An arginine stands on a short strand in this site, flanked by a serine and a histidine, with helices and loops alongside. It belongs to the target, a HYD1 signature containing ADP-ribosyltransferase family protein from Gammaproteobacteria.

Target sequence: MVTVYHYTDQGGYNGISSQKPYKFKASSPIKGHPKGIYVTTKSPEELAKTPNGFKKLGLTSTKSTHFFEFQIDDSLLKPIRGDRGEFIRYIEGDLDLDRNNVSRHGKTPKCGGK

The binder is an antibody Fv, with heavy (HC) and light (LC) chains each numbered sequentially.

Starting design: VH: QVQLQESGPGLVKPSETLSLTCTVSGFSISNYNLHWVRQAPGKGLEWLGVIYSSGGSHYNTPFTSRLTISVDTSKNQFSLKLSSVTAADTAVYYCARSLNSAFDHWGQGTLVTVSS VL: EIVLTQSPDFQSVTPKEKVTITCRASQSAGGSLHWYQQKPDQSPKLLIKHADELVSGIPSRFSGSGSGTDFTLTINSLEAEDAATYYCQQHRDGIATFGQGTKLEIK

This is the structural model for those sequences.
Amino acid sequence: MVTVYHYTDQGGYNGISSQKPYKFKASSPIKGHPKGIYVTTKSPEELAKTPNGFKKLGLTSTKSTHFFEFQIDDSLLKPIRGDRGEFIRYIEGDLDLDRNNVSRHGKTPKCGGK
Amino acid sequence: QVQLQESGPGLVKPSETLSLTCTVSGFSISNYNLHWVRQAPGKGLEWLGVIYSSGGSHYNTPFTSRLTISVDTSKNQFSLKLSSVTAADTAVYYCARSLNSAFDHWGQGTLVTVSS
Amino acid sequence: EIVLTQSPDFQSVTPKEKVTITCRASQSAGGSLHWYQQKPDQSPKLLIKHADELVSGIPSRFSGSGSGTDFTLTINSLEAEDAATYYCQQHRDGIATFGQGTKLEIK
Repeated sequence: MVTVYHYTDQGGYNGISSQKPYKFKASSPIKGHPKGIYVTTKSPEELAKTPNGFKKLGLTSTKSTHFFEFQIDDSLLKPIRGDRGEFIRYIEGDLDLDRNNVSRHGKTPKCGGK
Repeated sequence: QVQLQESGPGLVKPSETLSLTCTVSGFSISNYNLHWVRQAPGKGLEWLGVIYSSGGSHYNTPFTSRLTISVDTSKNQFSLKLSSVTAADTAVYYCARSLNSAFDHWGQGTLVTVSS
Repeated sequence: EIVLTQSPDFQSVTPKEKVTITCRASQSAGGSLHWYQQKPDQSPKLLIKHADELVSGIPSRFSGSGSGTDFTLTINSLEAEDAATYYCQQHRDGIATFGQGTKLEIK
């Protein structure tokens, strides 16, 4: 089990957080990358302390205003190619999480640091 | 069996630092978010802050300059330090854990009196 | 930060009656609003999580409902042991807040 973070915008956050269970829909956030639920092991606090932390993960200030923190089996995490592949993984398909399987969610602290 | 237990001095002098420890059993502290909440005599519940399982923390606005919450995972403990206390800081102090924002287990509370 | 306002502040009730307590959030809390019972000289006890999920071991006479900004705790057929202060709570956007409390007393 590993702790991961899914970053999203206001619309995605409102949609997911209003559902029971939480329903994450697979997407392709970057052209040429697999469809899935994109996650990182980098916490919002860690990224806020890192110069251009969100930008290094390809997260713009408008696409990382909110997050979900949850644990997932390591075996479900798929790698991606390129420089971002060190910290980014994806989960194949849609993901339903019971609310008791999410440790926290909410607004990203200090979101939008360049 | 999940348990949380507050410990620390019951009496603190004005201008000094209030220091409390929460010792937990029945769960790993690294798997939960950990909170301090207080209640002045005859008053409601006031949230002080949280330390997340990730190591990050967030403090309620009035306390950002005076409050530190820290964790010692090797001892299964987390702590509160509140500096520069006054009589207004007299309260019962609770530690609690959360999963997805619900405070499902609380300590029994410890009264801290700030007095000369 | 999200301010939670409970109603009523006090209620004196007869056993076996239905009791309704409301909690209004100043902005949406989604479905992540929780209810606690606190008896004198005791720590709070979680009753309802995520608006409507009854916590294991809590009597079925307690129920919760609502979403967004308007939430309700219902005690269906009040027992004498339910005399307590009740709080709603949320933790969205970093700062957790509690409602001011609703005290129930038995007539």

Nothing here is measured; every structure and outcome is a prediction.

At the start, the HC loops meet the target around R99 to H105, while the LC reaches target Y13, K20, R99 and N100. Each round edits the baseline, the best design so far. Binder residues carry HC or LC, and all others are the target's.

## Round 1: HC N100D

Q: Would the HC N100D variant bind better or worse than the baseline?

A: Worse, by prediction. In CDR-H3, HC N100 hydrogen-bonds to target Y22, H105 and the R99 backbone, rests against V102, and pairs backbones with S103. Aspartate yields no reliable pose. It keeps the shape but cannot donate a side-chain hydrogen bond, so the amide probably matters.

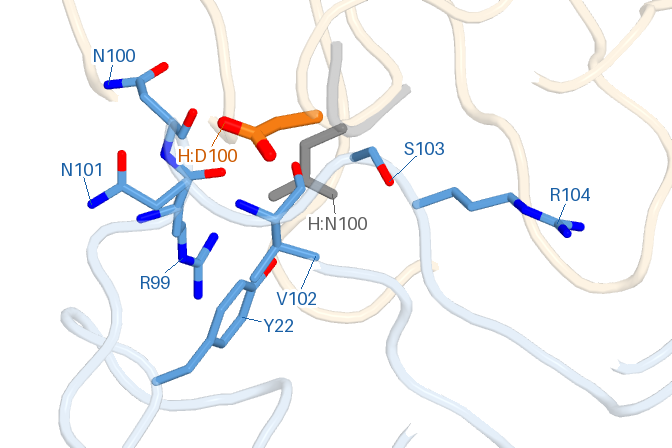
HC N100D on the earlier pose, old side chain gray and new orange, with target Y22, R99 and S103 in blue. Only one of the repeated predictions is pictured each time, with dashes for its possible hydrogen bonds; the text follows the consensus of the predictions, so the two can differ.

## Round 2: HC S54R

Q: Is HC S54R a help, a hindrance, or neither?

A: A predicted hindrance. HC S54, in CDR-H2, hydrogen-bonds to target R104, and the variant cannot be placed with confidence. A long, positive side chain may both crowd and repel that arginine.

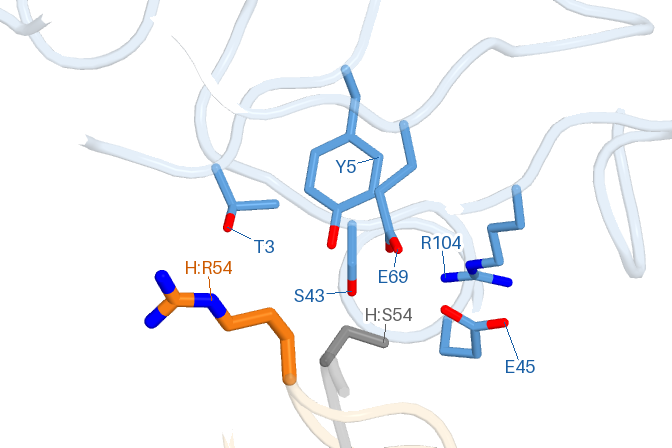
HC S54R on the earlier pose, with target E45, E69 and R104.

## Round 3: LC K49V

Q: How does LC K49V change predicted affinity?

A: It lowers it. This framework lysine hydrogen-bonds to target N100, and with valine the pose is uncertain. A short hydrocarbon has neither the reach nor the donor for that bond, which may explain the loss.

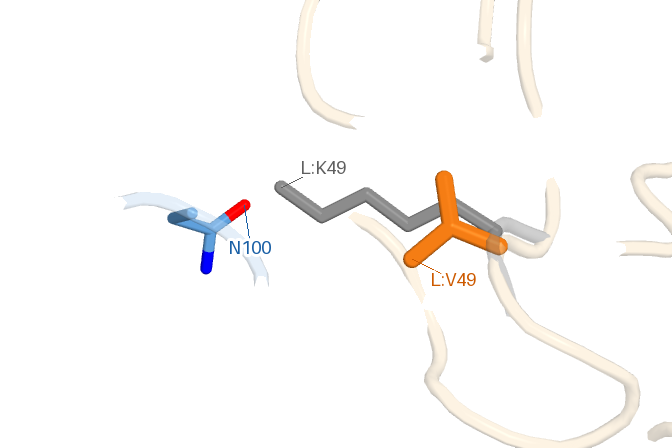
LC K49V on the earlier pose, with target N100.

## Round 4: LC R92Y

Q: If LC R92Y were made, would binding suffer?

A: No, predicted binding improves, and this becomes the baseline. In CDR-L3, the arginine packs and hydrogen-bonds only with target Y13. Tyrosine lies against Y13, H66, G106 and K107, hydrogen-bonds to H66 and pairs backbones with K107. The ring's broader fit seems to outweigh losing HC L99's packing on target S103 and LC D52's salt bridge to target K20.

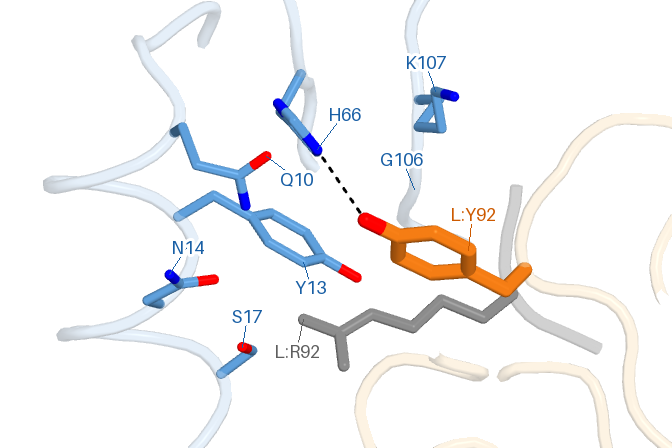
LC R92Y with target Y13, H66, G106 and K107.

## Round 5: HC S57T

Q: Is HC S57T tolerated without loss of affinity?

A: Yes, computed affinity is about the same, and the baseline keeps serine. This CDR-H2 residue has no lasting contact, and threonine only grazes target E45. HC N33 loses its hydrogen bond to the target S103 backbone, at no evident net cost.

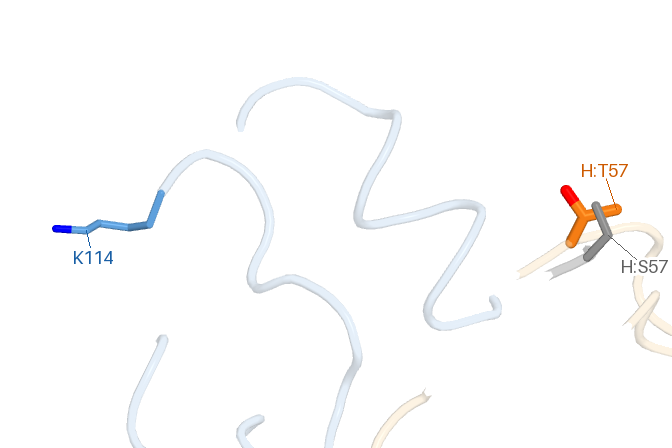
HC S57T with target K114.

## Round 6: HC S54Y

Q: Is binding impaired by HC S54Y?

A: Yes, severely, in the prediction. The serine now just brushes target Y5, S43, E69 and R104, and tyrosine leaves no dependable pose. Since arginine also fares poorly, this spot probably has little room.

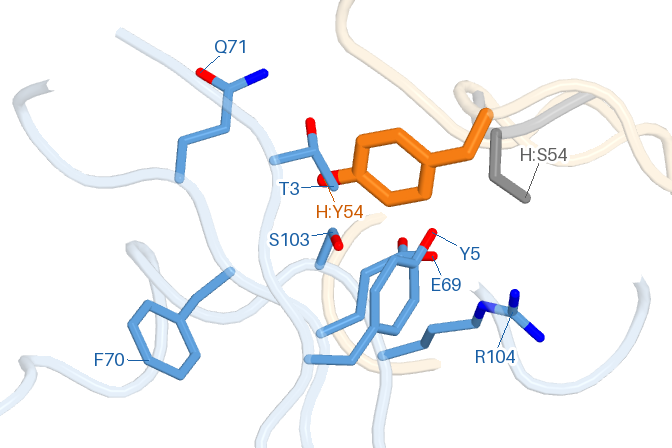
HC S54Y on the earlier pose, with target Y5, E69 and R104.

## Round 7: HC L99H

Q: Would HC L99H bind better or worse than the baseline?

A: Worse, as modelled. The CDR-H3 leucine rests against target N100, whereas the histidine variant has no clear placement. A flat, polar ring may be a poor substitute for branched hydrocarbon here.

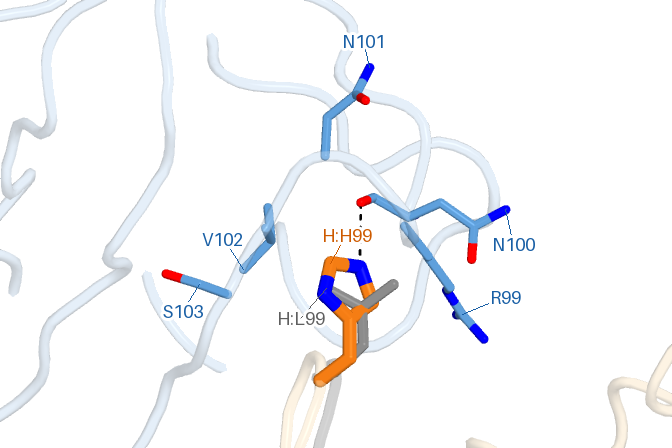
HC L99H with target R99, N100 and S103.

## Round 8: HC N100P

Q: What is your verdict on HC N100P: help, hindrance, or neither?

A: A large hindrance to predicted binding. No trustworthy pose replaces the asparagine's network with target Y22, R99, S103 and H105. Proline removes both the side-chain amide and the backbone NH, and may also bend the loop.

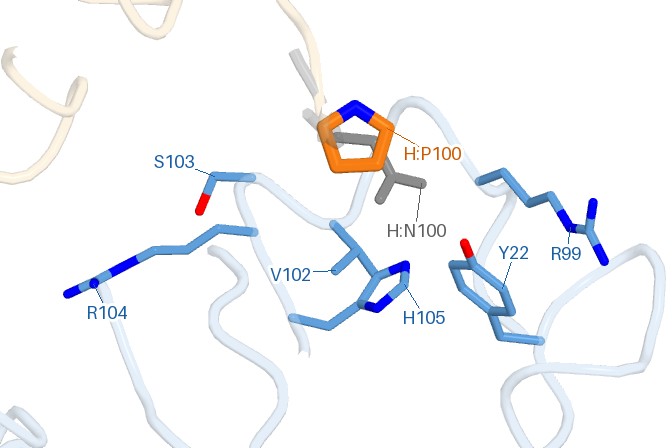
HC N100P with target Y22, R99, S103 and H105.

## Round 9: HC G56K

Q: How does HC G56K change affinity?

A: It is expected to lower it. The CDR-H2 glycine makes no persistent contact, and lysine only skims target S43. The contacts do not explain the loss; perhaps the loop needs glycine's flexibility.

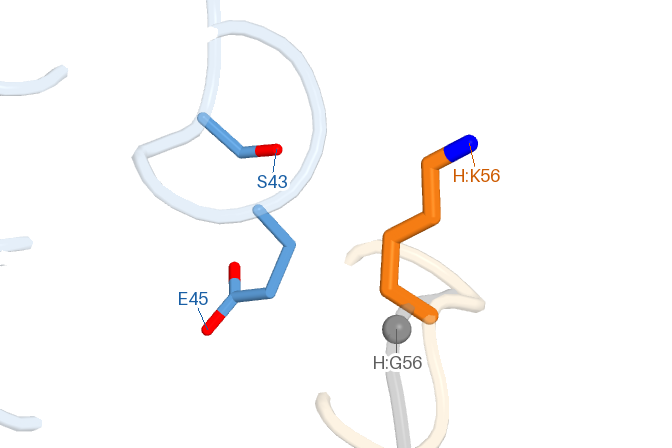
HC G56K with target S43 and E45.

## Round 10: HC Y52N

Q: Would binding suffer with HC Y52N?

A: Yes, predicted binding suffers greatly. This CDR-H2 tyrosine lies against target E45 and R104, and asparagine leaves the pose unresolved. An aromatic ring offers arginine a broad face that a small amide probably cannot match.

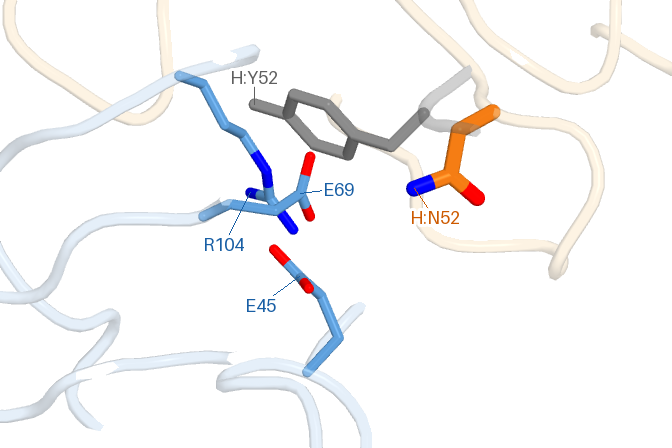
HC Y52N on the earlier pose, with target E45, E69 and R104.

## Round 11: LC Y92W

Q: Is LC Y92W tolerated without loss of affinity?

A: No, predicted affinity falls. Tryptophan keeps the packing on target Y13 but gives up H66, G106 and K107, although LC D52 regains its salt bridge to target K20. Aromaticity alone seems insufficient: tyrosine's size and hydroxyl probably fit better.

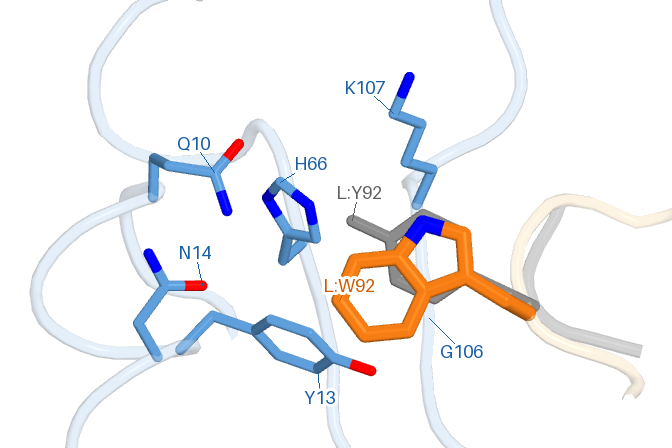
LC Y92W with target Y13, H66, G106 and K107.

## Round 12: LC G31F

Q: Is binding impaired by LC G31F?

A: Not at all; predicted binding is greatly enhanced, and the edit joins LC R92Y in the baseline. The CDR-L1 glycine has no stable contact, while phenylalanine settles against target S18, Q19, K20 and R99. Long polar side chains have hydrocarbon stems, and covering them plausibly drives the gain.

The pose also shifts. HC S54 gains a hydrogen bond to target E45, LC H50 gains a backbone hydrogen bond to K20, and HC L99 again meets S103. In exchange, HC N100 loses its bond to target H105, and LC Y92 its bond to H66 and packing on G106.

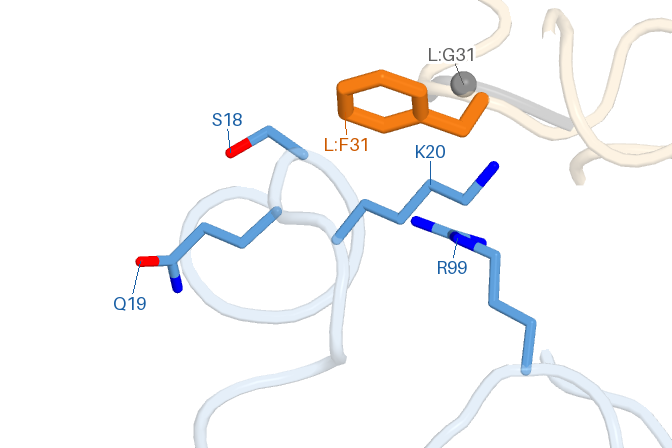
LC G31F, the old binder laid onto the new pose, with target S18, Q19, K20 and R99.

## Round 13: LC G30Y

Q: Would LC G30Y bind better or worse than this baseline?

A: Worse, by prediction. The CDR-L1 glycine grazes target S17; tyrosine packs against Y13 and N14 and hydrogen-bonds to N14. Some earlier contacts return, including bonds to target H66 and H105, but HC S54 loses its bonds to E45 and R104, and HC L99 leaves S103. The local gain may cost too much elsewhere.

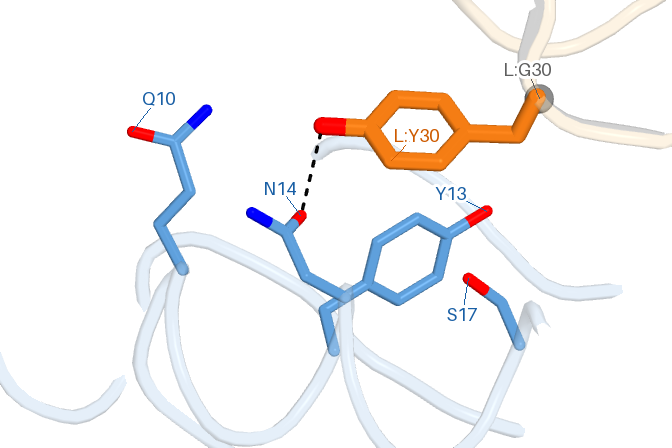
LC G30Y, the old binder laid onto the new pose, with target Y13, N14 and S17.

## Round 14: HC Y52R

Q: Does HC Y52R help, hinder, or neither?

A: It greatly hinders predicted binding. Tyrosine rests on target R104, and arginine gives no convincing pose despite nearby glutamates. Together with the asparagine result, this suggests the ring matters; repulsion from R104 may add to the loss.

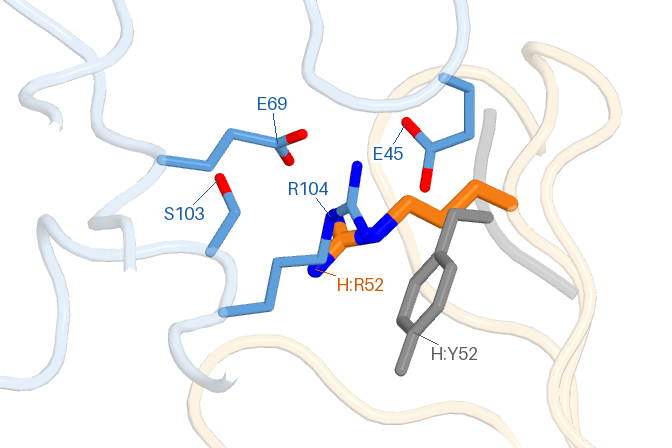
HC Y52R on the earlier pose, with target E45, E69 and R104.

## Round 15: HC N100F

Q: What does HC N100F do to affinity?

A: Computed affinity drops sharply. The baseline asparagine still hydrogen-bonds to target Y22 and the R99 backbone. Phenylalanine, bulkier and unable to make those bonds, probably fits badly, and no firm pose emerges.

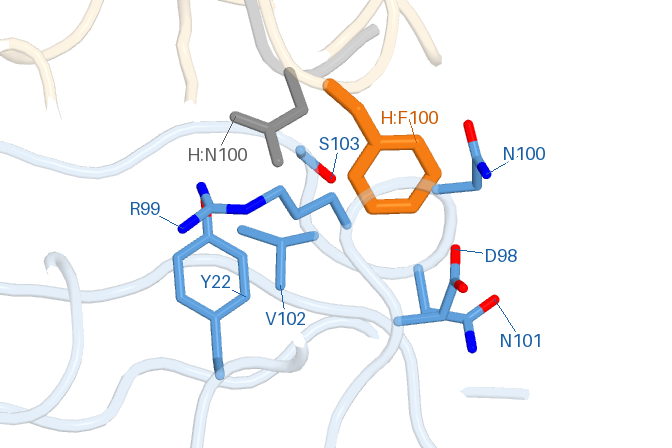
HC N100F on the earlier pose, with target Y22, R99 and V102.

## Round 16: HC N100Y

Q: If HC N100Y were made, would binding suffer?

A: Yes, heavily, as modelled, and the pose is again uncertain. A hydroxyl on a large ring apparently cannot replace the compact amide among target Y22, R99, V102 and S103.

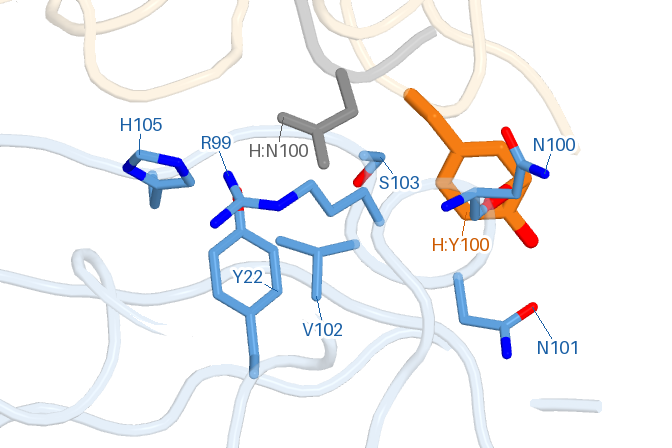
HC N100Y with target Y22, R99, V102 and S103.

## Round 17: LC S32M

Q: Is LC S32M tolerated without loss of affinity?

A: No, the predicted loss is large. The CDR-L1 serine lightly touches target R99 and H105, and methionine packs against H105. LC F31 gains target S17 and LC E53 bonds to target N100, but both stop packing on K20, and LC H50 loses its backbone bond there. The added bulk may pry the LC away from that lysine.

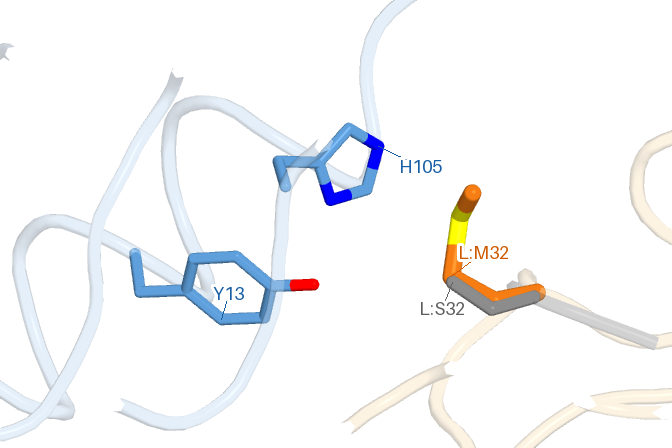
LC S32M, the old binder laid onto the new pose, with target Y13 and H105.

## Round 18: LC H50Q

Q: Is binding impaired by LC H50Q?

A: Yes, predicted binding is badly impaired. This CDR-L2 histidine lies against target R99 and makes a backbone hydrogen bond to K20, while glutamine gives no secure pose. Glutamine has the same backbone, so the missing ring is the likelier cause.

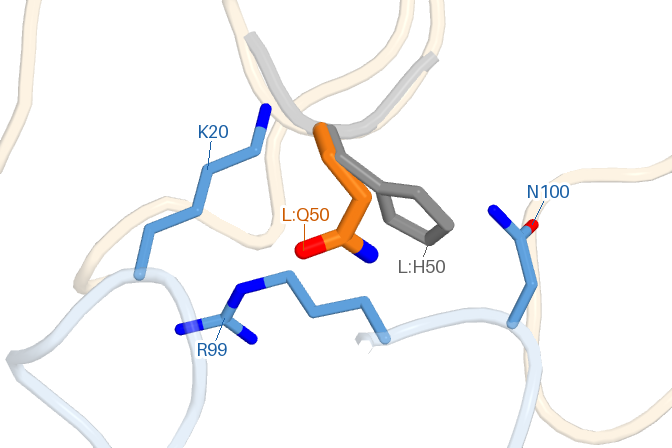
LC H50Q on the earlier pose, with target K20, R99 and N100.

## What the target wants

The best design in the series carries LC R92Y and LC G31F, and is predicted to bind far better than the start.

Final design: VH: QVQLQESGPGLVKPSETLSLTCTVSGFSISNYNLHWVRQAPGKGLEWLGVIYSSGGSHYNTPFTSRLTISVDTSKNQFSLKLSSVTAADTAVYYCARSLNSAFDHWGQGTLVTVSS VL: EIVLTQSPDFQSVTPKEKVTITCRASQSAGFSLHWYQQKPDQSPKLLIKHADELVSGIPSRFSGSGSGTDFTLTINSLEAEDAATYYCQQHYDGIATFGQGTKLEIK

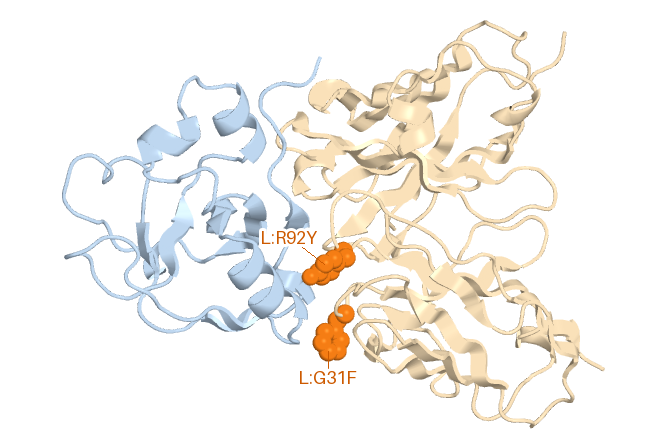
The final complex, target pale blue and binder pale orange, with side chains that differ from the start as orange spheres.

The predictions favor well-placed rings: phenylalanine at LC 31 against target S18 to K20 and R99, histidine at LC 50 on R99, and tyrosine at HC 52 on R104. At LC 92 they prefer tyrosine, which in the final pose lies against target Y13, S17 and H105.

Among polar contacts, they favor asparagine at HC 100 for target Y22 and the nearby backbone, a small serine at HC 54 for E45 and R104, and lysine at LC 49 for target N100. Leucine at HC 99 covers target S103, while LC D52 and LC E53, never edited here, form salt bridges with K20.

They disfavor replacing the HC N100 amide, removing the rings at HC 52 or LC 50, enlarging LC Y92 to tryptophan, and adding bulk at HC 54, HC 56, LC 30 or LC 32. A larger side chain seems to pay only where the rest of the interface can accommodate it.